Nanobody design against FliT

The target is the flagellar protein FliT from Limnohabitans.

Target sequence: MPSQLIDYYRAIETTSSSMLESAKLGAWEAVIQSEGACAILISQLRHHSQNHALSIEDRHEKRRIMLQILRNDAQIRIMMDPWLEDLEKVMHGGNLVLN

Starting nanobody, numbered sequentially rather than by an antibody scheme: QVQLVESGGGLVQPGGRLRLSCAASGFTSRPTAMQWYRQSPGTERELVAAIYLRFGLIDYGDSVKGRFTISRDNAKTTVYLEMNSLKPEDTATYYCSAVYRNDYYWGRGTQVTVSS

Co-folded model of the target and the binder:
Amino acid sequence: MPSQLIDYYRAIETTSSSMLESAKLGAWEAVIQSEGACAILISQLRHHSQNHALSIEDRHEKRRIMLQILRNDAQIRIMMDPWLEDLEKVMHGGNLVLN
Amino acid sequence: QVQLVESGGGLVQPGGRLRLSCAASGFTSRPTAMQWYRQSPGTERELVAAIYLRFGLIDYGDSVKGRFTISRDNAKTTVYLEMNSLKPEDTATYYCSAVYRNDYYWGRGTQVTVSS
């Protein structure tokens, strides 16, 4: 069990990264299990943080972690929402626009 | 059409309170995050508060932590910024932002002025 406030953020990042890897493999049951694990960690984080503050150094790490979780979630949602992948191919006036 | 509409800005005395709202519409699915940024003339935009909607994780800028609170409407993509103990340094245009598929969407901003 995490003992410092920052350790909860680290655990959530690890679980978020595992969830992304599961999504890449199409292992959707594992994705659901990882989401449940994240929910538990977030509940514990909220409880633990009510009377605690992160150090300045730990606030920087928290910000990095939250950005990584954001990036992971964006990729997972693209994999879970196939119609968005189809819309990424842009057709304008009969021309395919390539980068 | 994606739209972010901020409201609640105004003129307030030091030590005062304001509550900003940001109503988001036109998203086909829930954004990943909703955020408040602010900018004073001659400065870069700075993060004020963020809420990561999937997990409900919250982050604040260092200068506002303990004074400002971000929250969301349970049923909608509306976020609020409760601003307490306002200081002249908080004077800025406050922008709502939504993060969706690696893109940032921005509102037009609402002015907050803290002056005697």

All structures and outcomes here are computed, not measured, and real binding may differ.

With T28W, F55M, Y100W and R101W in place, predicted binding falls. These replacements span all three CDR loops, but neither this variant nor the starting design docks reliably, so contacts cannot explain the difference.

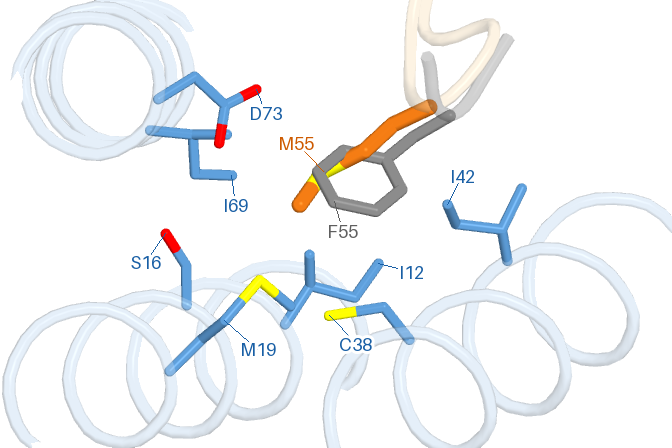
F55M near target Ile42 and Ile69, with the old side chain gray, the new one orange and target residues blue. These views use one predicted model apiece and draw its polar contacts as dashes; some don't hold up in repeat predictions, and the text doesn't count them.

According to the prediction, the Y52L variant binds far better than the starting design. A well-defined complex appears, with Leu52 in CDR2 resting on the target's Met66, Ile69 and Leu70. Leucine probably suits this hydrophobic helical surface better than the larger, polar-tipped tyrosine. This variant becomes the current lead.

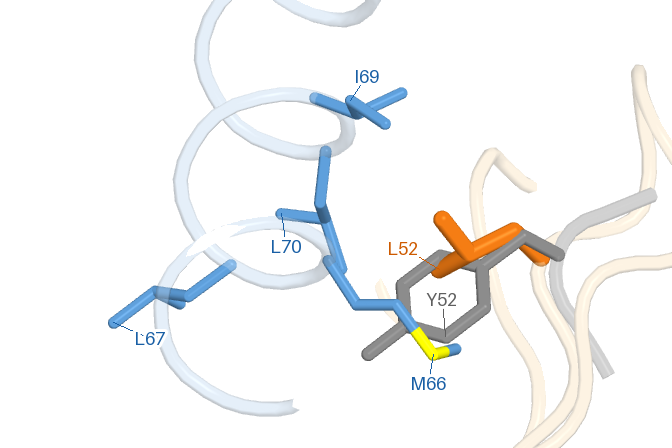
Y52L beside target Met66, Ile69 and Leu70.

For R30L, T32N, L57V and D59Y together, predicted affinity is greatly diminished versus the current lead. The model can no longer place the binder with confidence. Losing the salt bridges from binder Asp59 to target Lys62 and Arg63 may contribute, though no single replacement can be blamed.

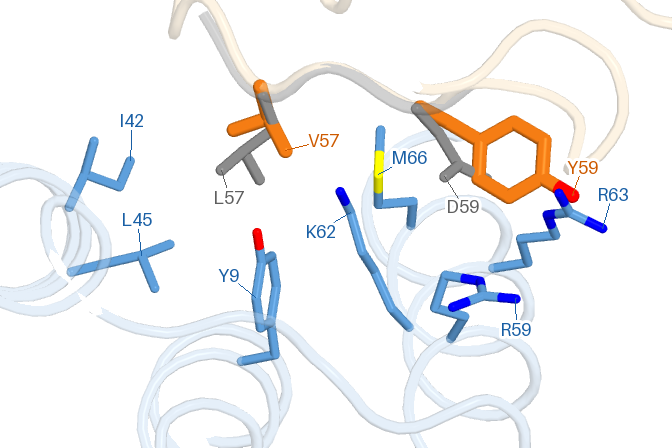
D59Y and L57V on the earlier pose, near target Tyr9, Lys62 and Arg63.

Our model suggests that combining T32Q, F55S, G56N and L57V severely hinders recognition of the target. Docking becomes uncertain. In the current lead, binder Phe55 lies against target Cys38, Ile42 and Ile69, a nonpolar patch that a small, polar serine would probably leave uncovered.

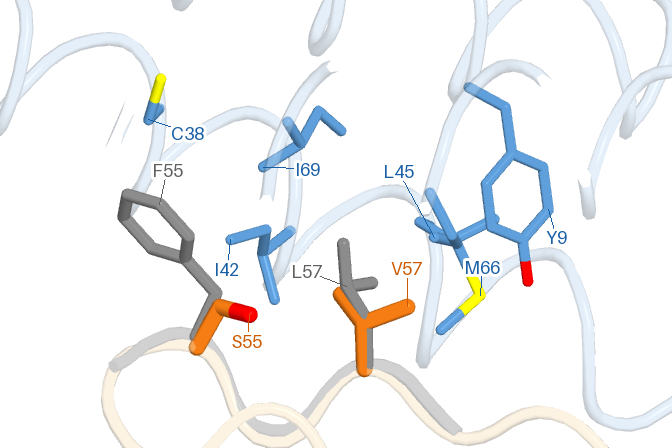
F55S and L57V on the earlier pose, near target Cys38, Ile42 and Ile69.

With L52Y, F55V, L57R and R101G, predicted binding drops sharply, and no clear binding mode remains. Restoring Tyr52 undoes the earlier gain and might be enough by itself. The variant also puts a charge beside hydrophobic target residues and removes the salt bridge from CDR3 Arg101 to target Asp81.

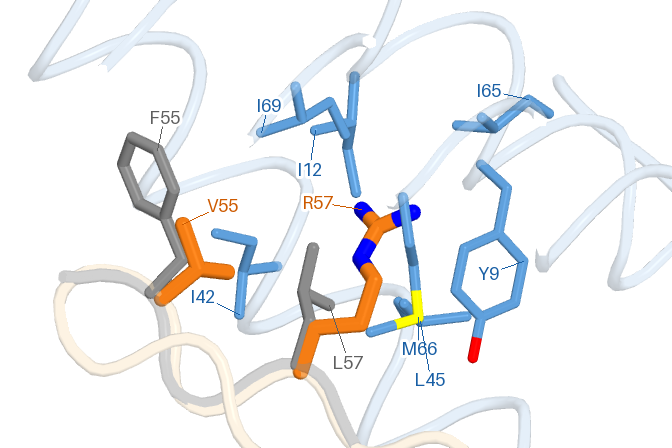
F55V and L57R on the earlier pose, near target Tyr9, Ile42 and Met66.

The variant carrying R30E, T32N, L52F and V99I is predicted to bind much like the current lead. In CDR1, Glu30 keeps the backbone hydrogen bond to target Arg77, and Asn32 gains a hydrogen bond to target Asp73. However, binder Phe52 loses the contact with target Met66, and binder Ile99 only grazes target Leu70. Gains and losses may cancel, and the variant is set aside.

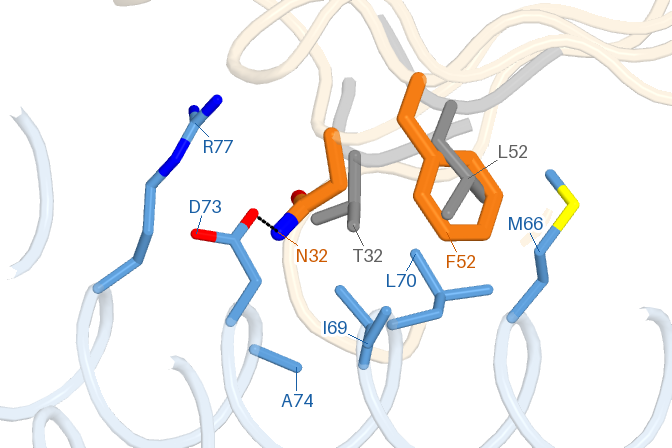
T32N and L52F beside target Ile69, Leu70 and Asp73.

For I58F, modelled affinity is retained. This CDR2 position hydrogen-bonds to target Lys62 through its backbone before and after, which may explain the tolerance. New contacts elsewhere, including a salt bridge from binder Arg101 to target Glu85, bring no net gain, and Ile58 stays.

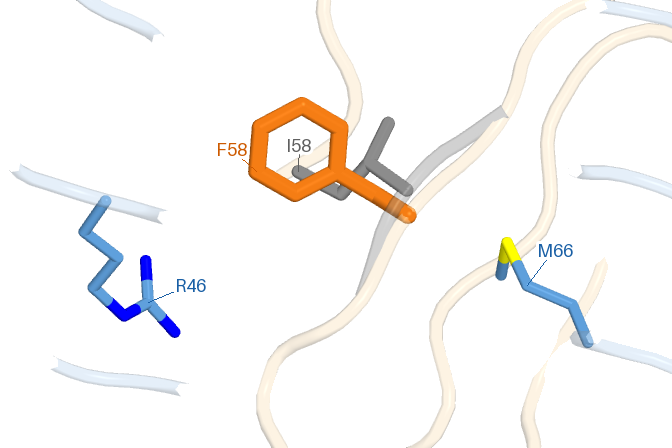
I58F with target Arg46 and Met66.

Our model suggests that R30N, R54T, I58L and D59W together strongly impair recognition. The complex is no longer well defined. Binder Arg54 had paired with target Glu35 and Asp73, and binder Asp59 with target Lys62 and Arg63, so removing both charges at once is a plausible cause.

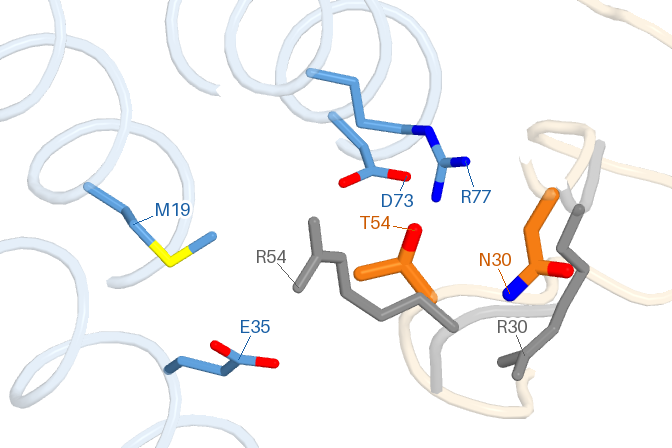
R54T and R30N on the earlier pose, near target Glu35, Asp73 and Arg77.

With L57I in place, predicted binding falls. Leu57 in CDR2 lightly brushes the target's Tyr9, Ile42, Leu45, Met66 and Ile69, whereas isoleucine settles on Met66 alone. The two are equal in size, so shape seems to matter, with branching near the backbone perhaps fitting this surface less well.

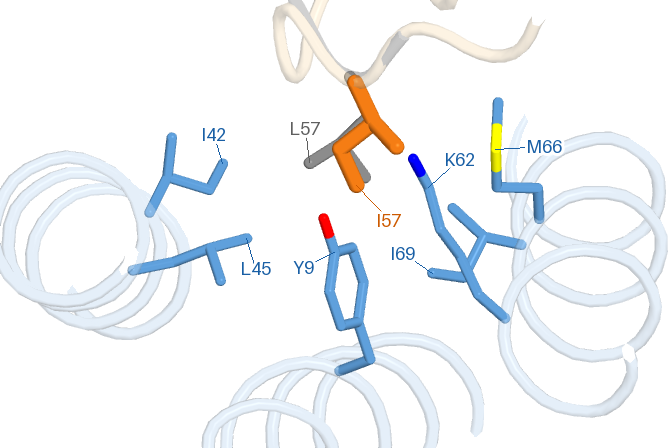
L57I among target Tyr9, Ile42, Leu45 and Met66.

According to the prediction, the variant with R30I, L52P, G56N and D59W binds far worse than the current lead. Its placement is unreliable. Proline could distort CDR2 while giving up the packing of Leu52, and tryptophan cannot replace the charge of Asp59, but these effects are not separable.

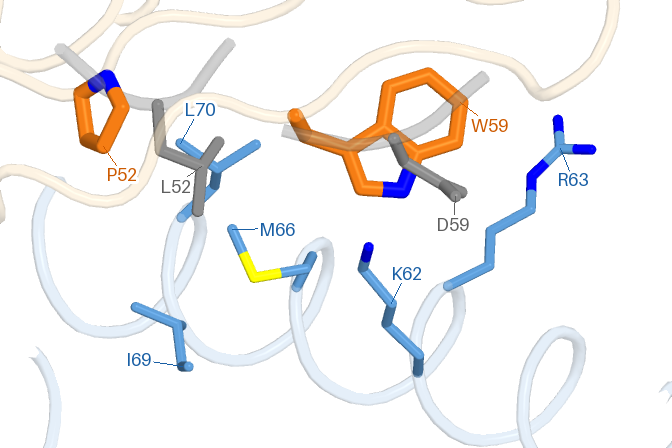
D59W and L52P near target Lys62, Arg63, Met66 and Leu70.

For F55L, L57F, R101K and N102Y, predicted affinity is much reduced, and the model settles on no clear complex. Swapping the binder's Phe55 and Leu57 keeps both positions nonpolar, and lysine keeps the charge at 101. Preserving chemical class therefore seems insufficient, although the added bulk of Tyr102 could also be responsible.

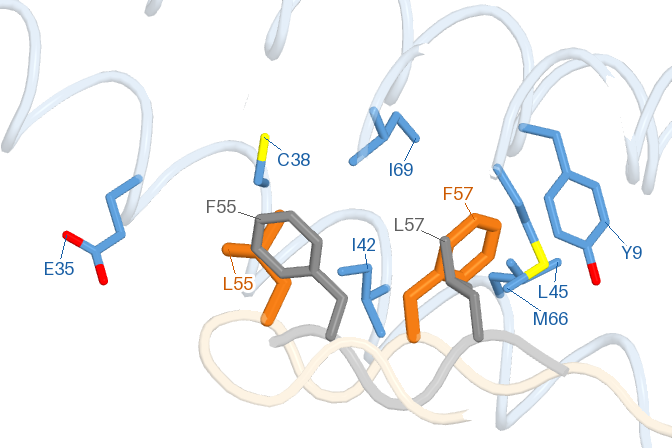
L57F and F55L near target Tyr9, Cys38, Ile42 and Met66.

Our model suggests that R54H, D59N, V99F and N102L together hinder recognition. In CDR3, Phe99 adds contact with target Ala74 and Leu102 leans on target Ile78. In CDR2, His54 hydrogen-bonds to target Glu35 and Asn59 still touches target Met66, but both positions lose their salt bridges. The binder's Tyr60 also loses its backbone hydrogen bond to target Arg63. The extra packing apparently does not compensate.

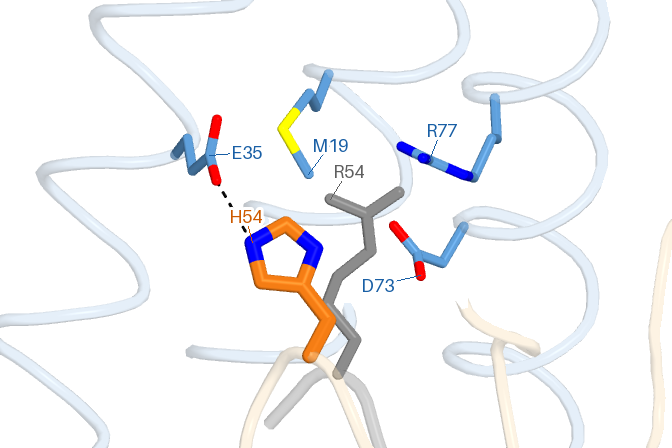
R54H beside target Glu35, Asp73 and Arg77.

With D59P alone, predicted binding falls steeply, and docking becomes uncertain. This singles out binder position 59 as sensitive. Proline removes the carboxylate that paired with target Lys62 and Arg63, though it may also disrupt the binder's strand.

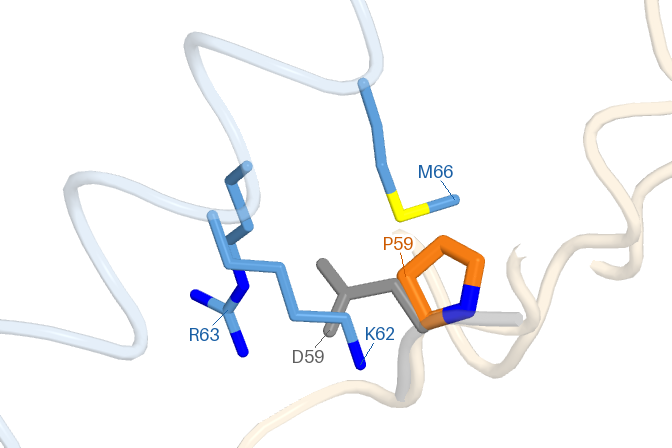
D59P on the earlier pose, near target Lys62, Arg63 and Met66.

The S29D variant is predicted to bind about as well as the current lead. In CDR1, serine's hydrogen bond to target Arg77 becomes a salt bridge, but the new negative charge also lies near target Asp81. Attraction and repulsion may offset each other, and Ser29 is kept.

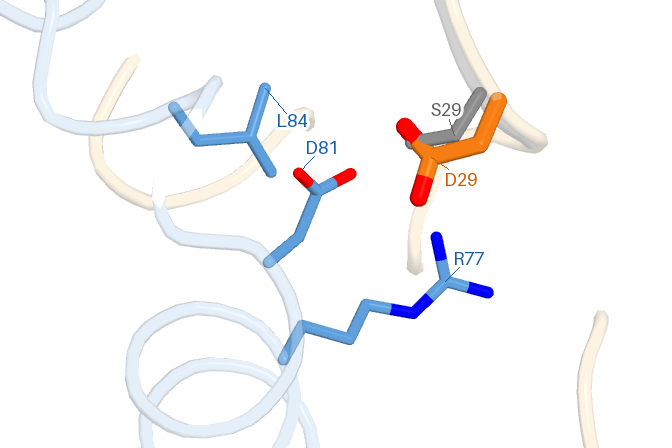
S29D near target Arg77 and Asp81, with the earlier binder laid onto the new pose.

For T32N alone, modelled affinity is greatly improved. Threonine at this CDR1 position simply packed against target Leu70 and Asp73, while asparagine hydrogen-bonds to both the side chain and backbone of Asp73. Its longer amide probably supplies the necessary reach, a benefit apparently masked by other replacements in the earlier combinations. This variant becomes the current lead.

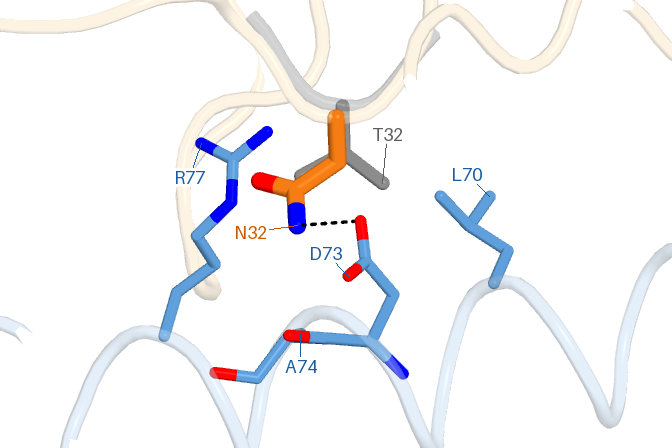
T32N beside target Leu70, Asp73 and Arg77.

Our model suggests that A33W, F55S, I58Y and R101A together badly weaken recognition. No dependable binding mode remains. Tryptophan may crowd the spot where binder Ala33 meets target Leu70, while the Phe55 ring and the salt bridge from binder Arg101 to target Asp81 both disappear.

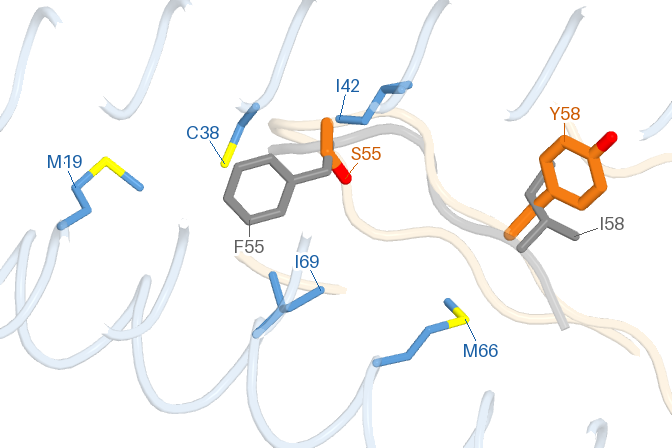
F55S and I58Y near target Cys38, Ile42, Met66 and Ile69.

With R54F, F55Y, I58T and V99I in place, predicted binding rises. Binder Tyr55 loses a backbone hydrogen bond to target Arg46, but keeps the hydrophobic contacts of phenylalanine and extends to target Ile12 and Asp73. Binder Phe54 rests on target Glu35, giving up arginine's salt bridges but also its likely repulsion from target Arg77. The binder's Thr58 and Ile99 keep their predecessors' contacts. In CDR1, Arg30 now pairs with target Asp73 and Ser29 hydrogen-bonds to target Asp81. Credit cannot be divided, and all four replacements enter the current lead.

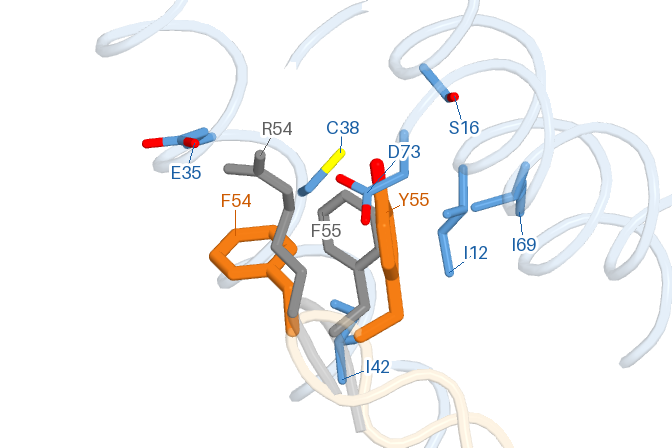
F55Y and R54F near target Ile12, Glu35, Ile42 and Asp73.

According to the prediction, the L57Y variant binds far worse than the current lead. Binder Leu57 had been nestled against target Tyr9 and Met66, and with tyrosine the model finds no convincing complex. The ring is probably too bulky, which adds to the impression that this site selects for shape.

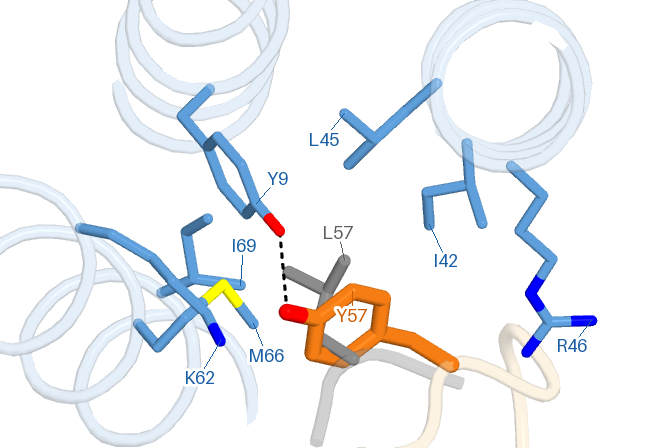
L57Y among target Tyr9, Ile42, Leu45 and Met66.

For R30D, predicted affinity is essentially unchanged. Binder position 30 loses its salt bridge to target Asp73 and makes no lasting contact, and binder Ser29 lets go of target Asp81. Arginine also sat near the like-charged target Arg77, so its net contribution may be small. Arg30 is kept.

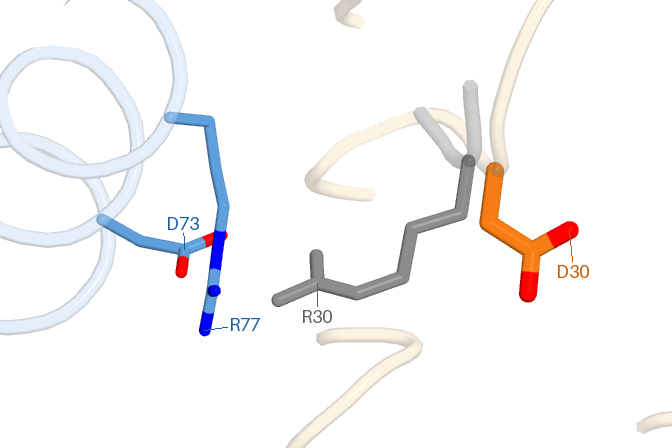
R30D near target Asp73 and Arg77.

The best design overall carries T32N, Y52L, R54F, F55Y, I58T and V99I. It has a confidently modelled interface and is predicted to bind far better than the starting nanobody.

Final sequence: QVQLVESGGGLVQPGGRLRLSCAASGFTSRPNAMQWYRQSPGTERELVAAILLFYGLTDYGDSVKGRFTISRDNAKTTVYLEMNSLKPEDTATYYCSAIYRNDYYWGRGTQVTVSS

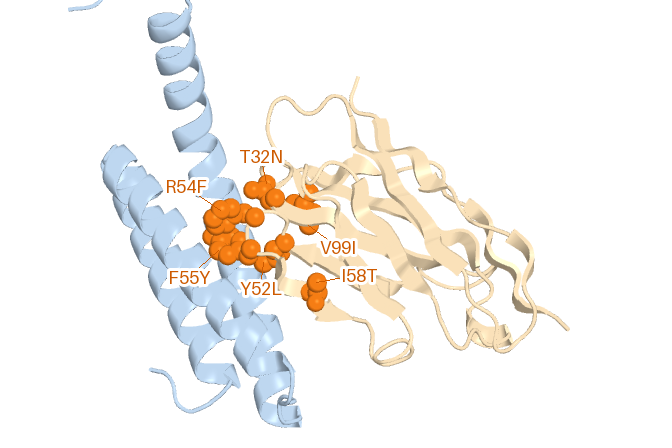
The final complex, with the target pale blue, the binder pale orange and side chains that differ from the start as orange spheres.

The predictions favor a binder that covers FliT's hydrophobic helical surface with closely fitting side chains. That means leucine at binder position 52 against target Met66, Ile69 and Leu70, leucine at 57 against target Tyr9 and Met66, and probably an aromatic ring at 55 over target Cys38, Ile42 and Ile69. Among the polar contacts, they most clearly favor binder Asn32 hydrogen-bonding to target Asp73. They also support binder Asp59 pairing with target Arg63 and, on evidence from combined replacements only, binder Arg101 with target Asp81.

Binder positions 29, 30 and 58 appear tolerant, and adding or reversing a charge near target Arg77, which has acidic neighbors, brings no predicted gain. The predictions argue against tyrosine at binder position 52, tyrosine or isoleucine at 57, and proline at 59, and they suggest caution about shrinking the ring at 55 or removing the charge at 59.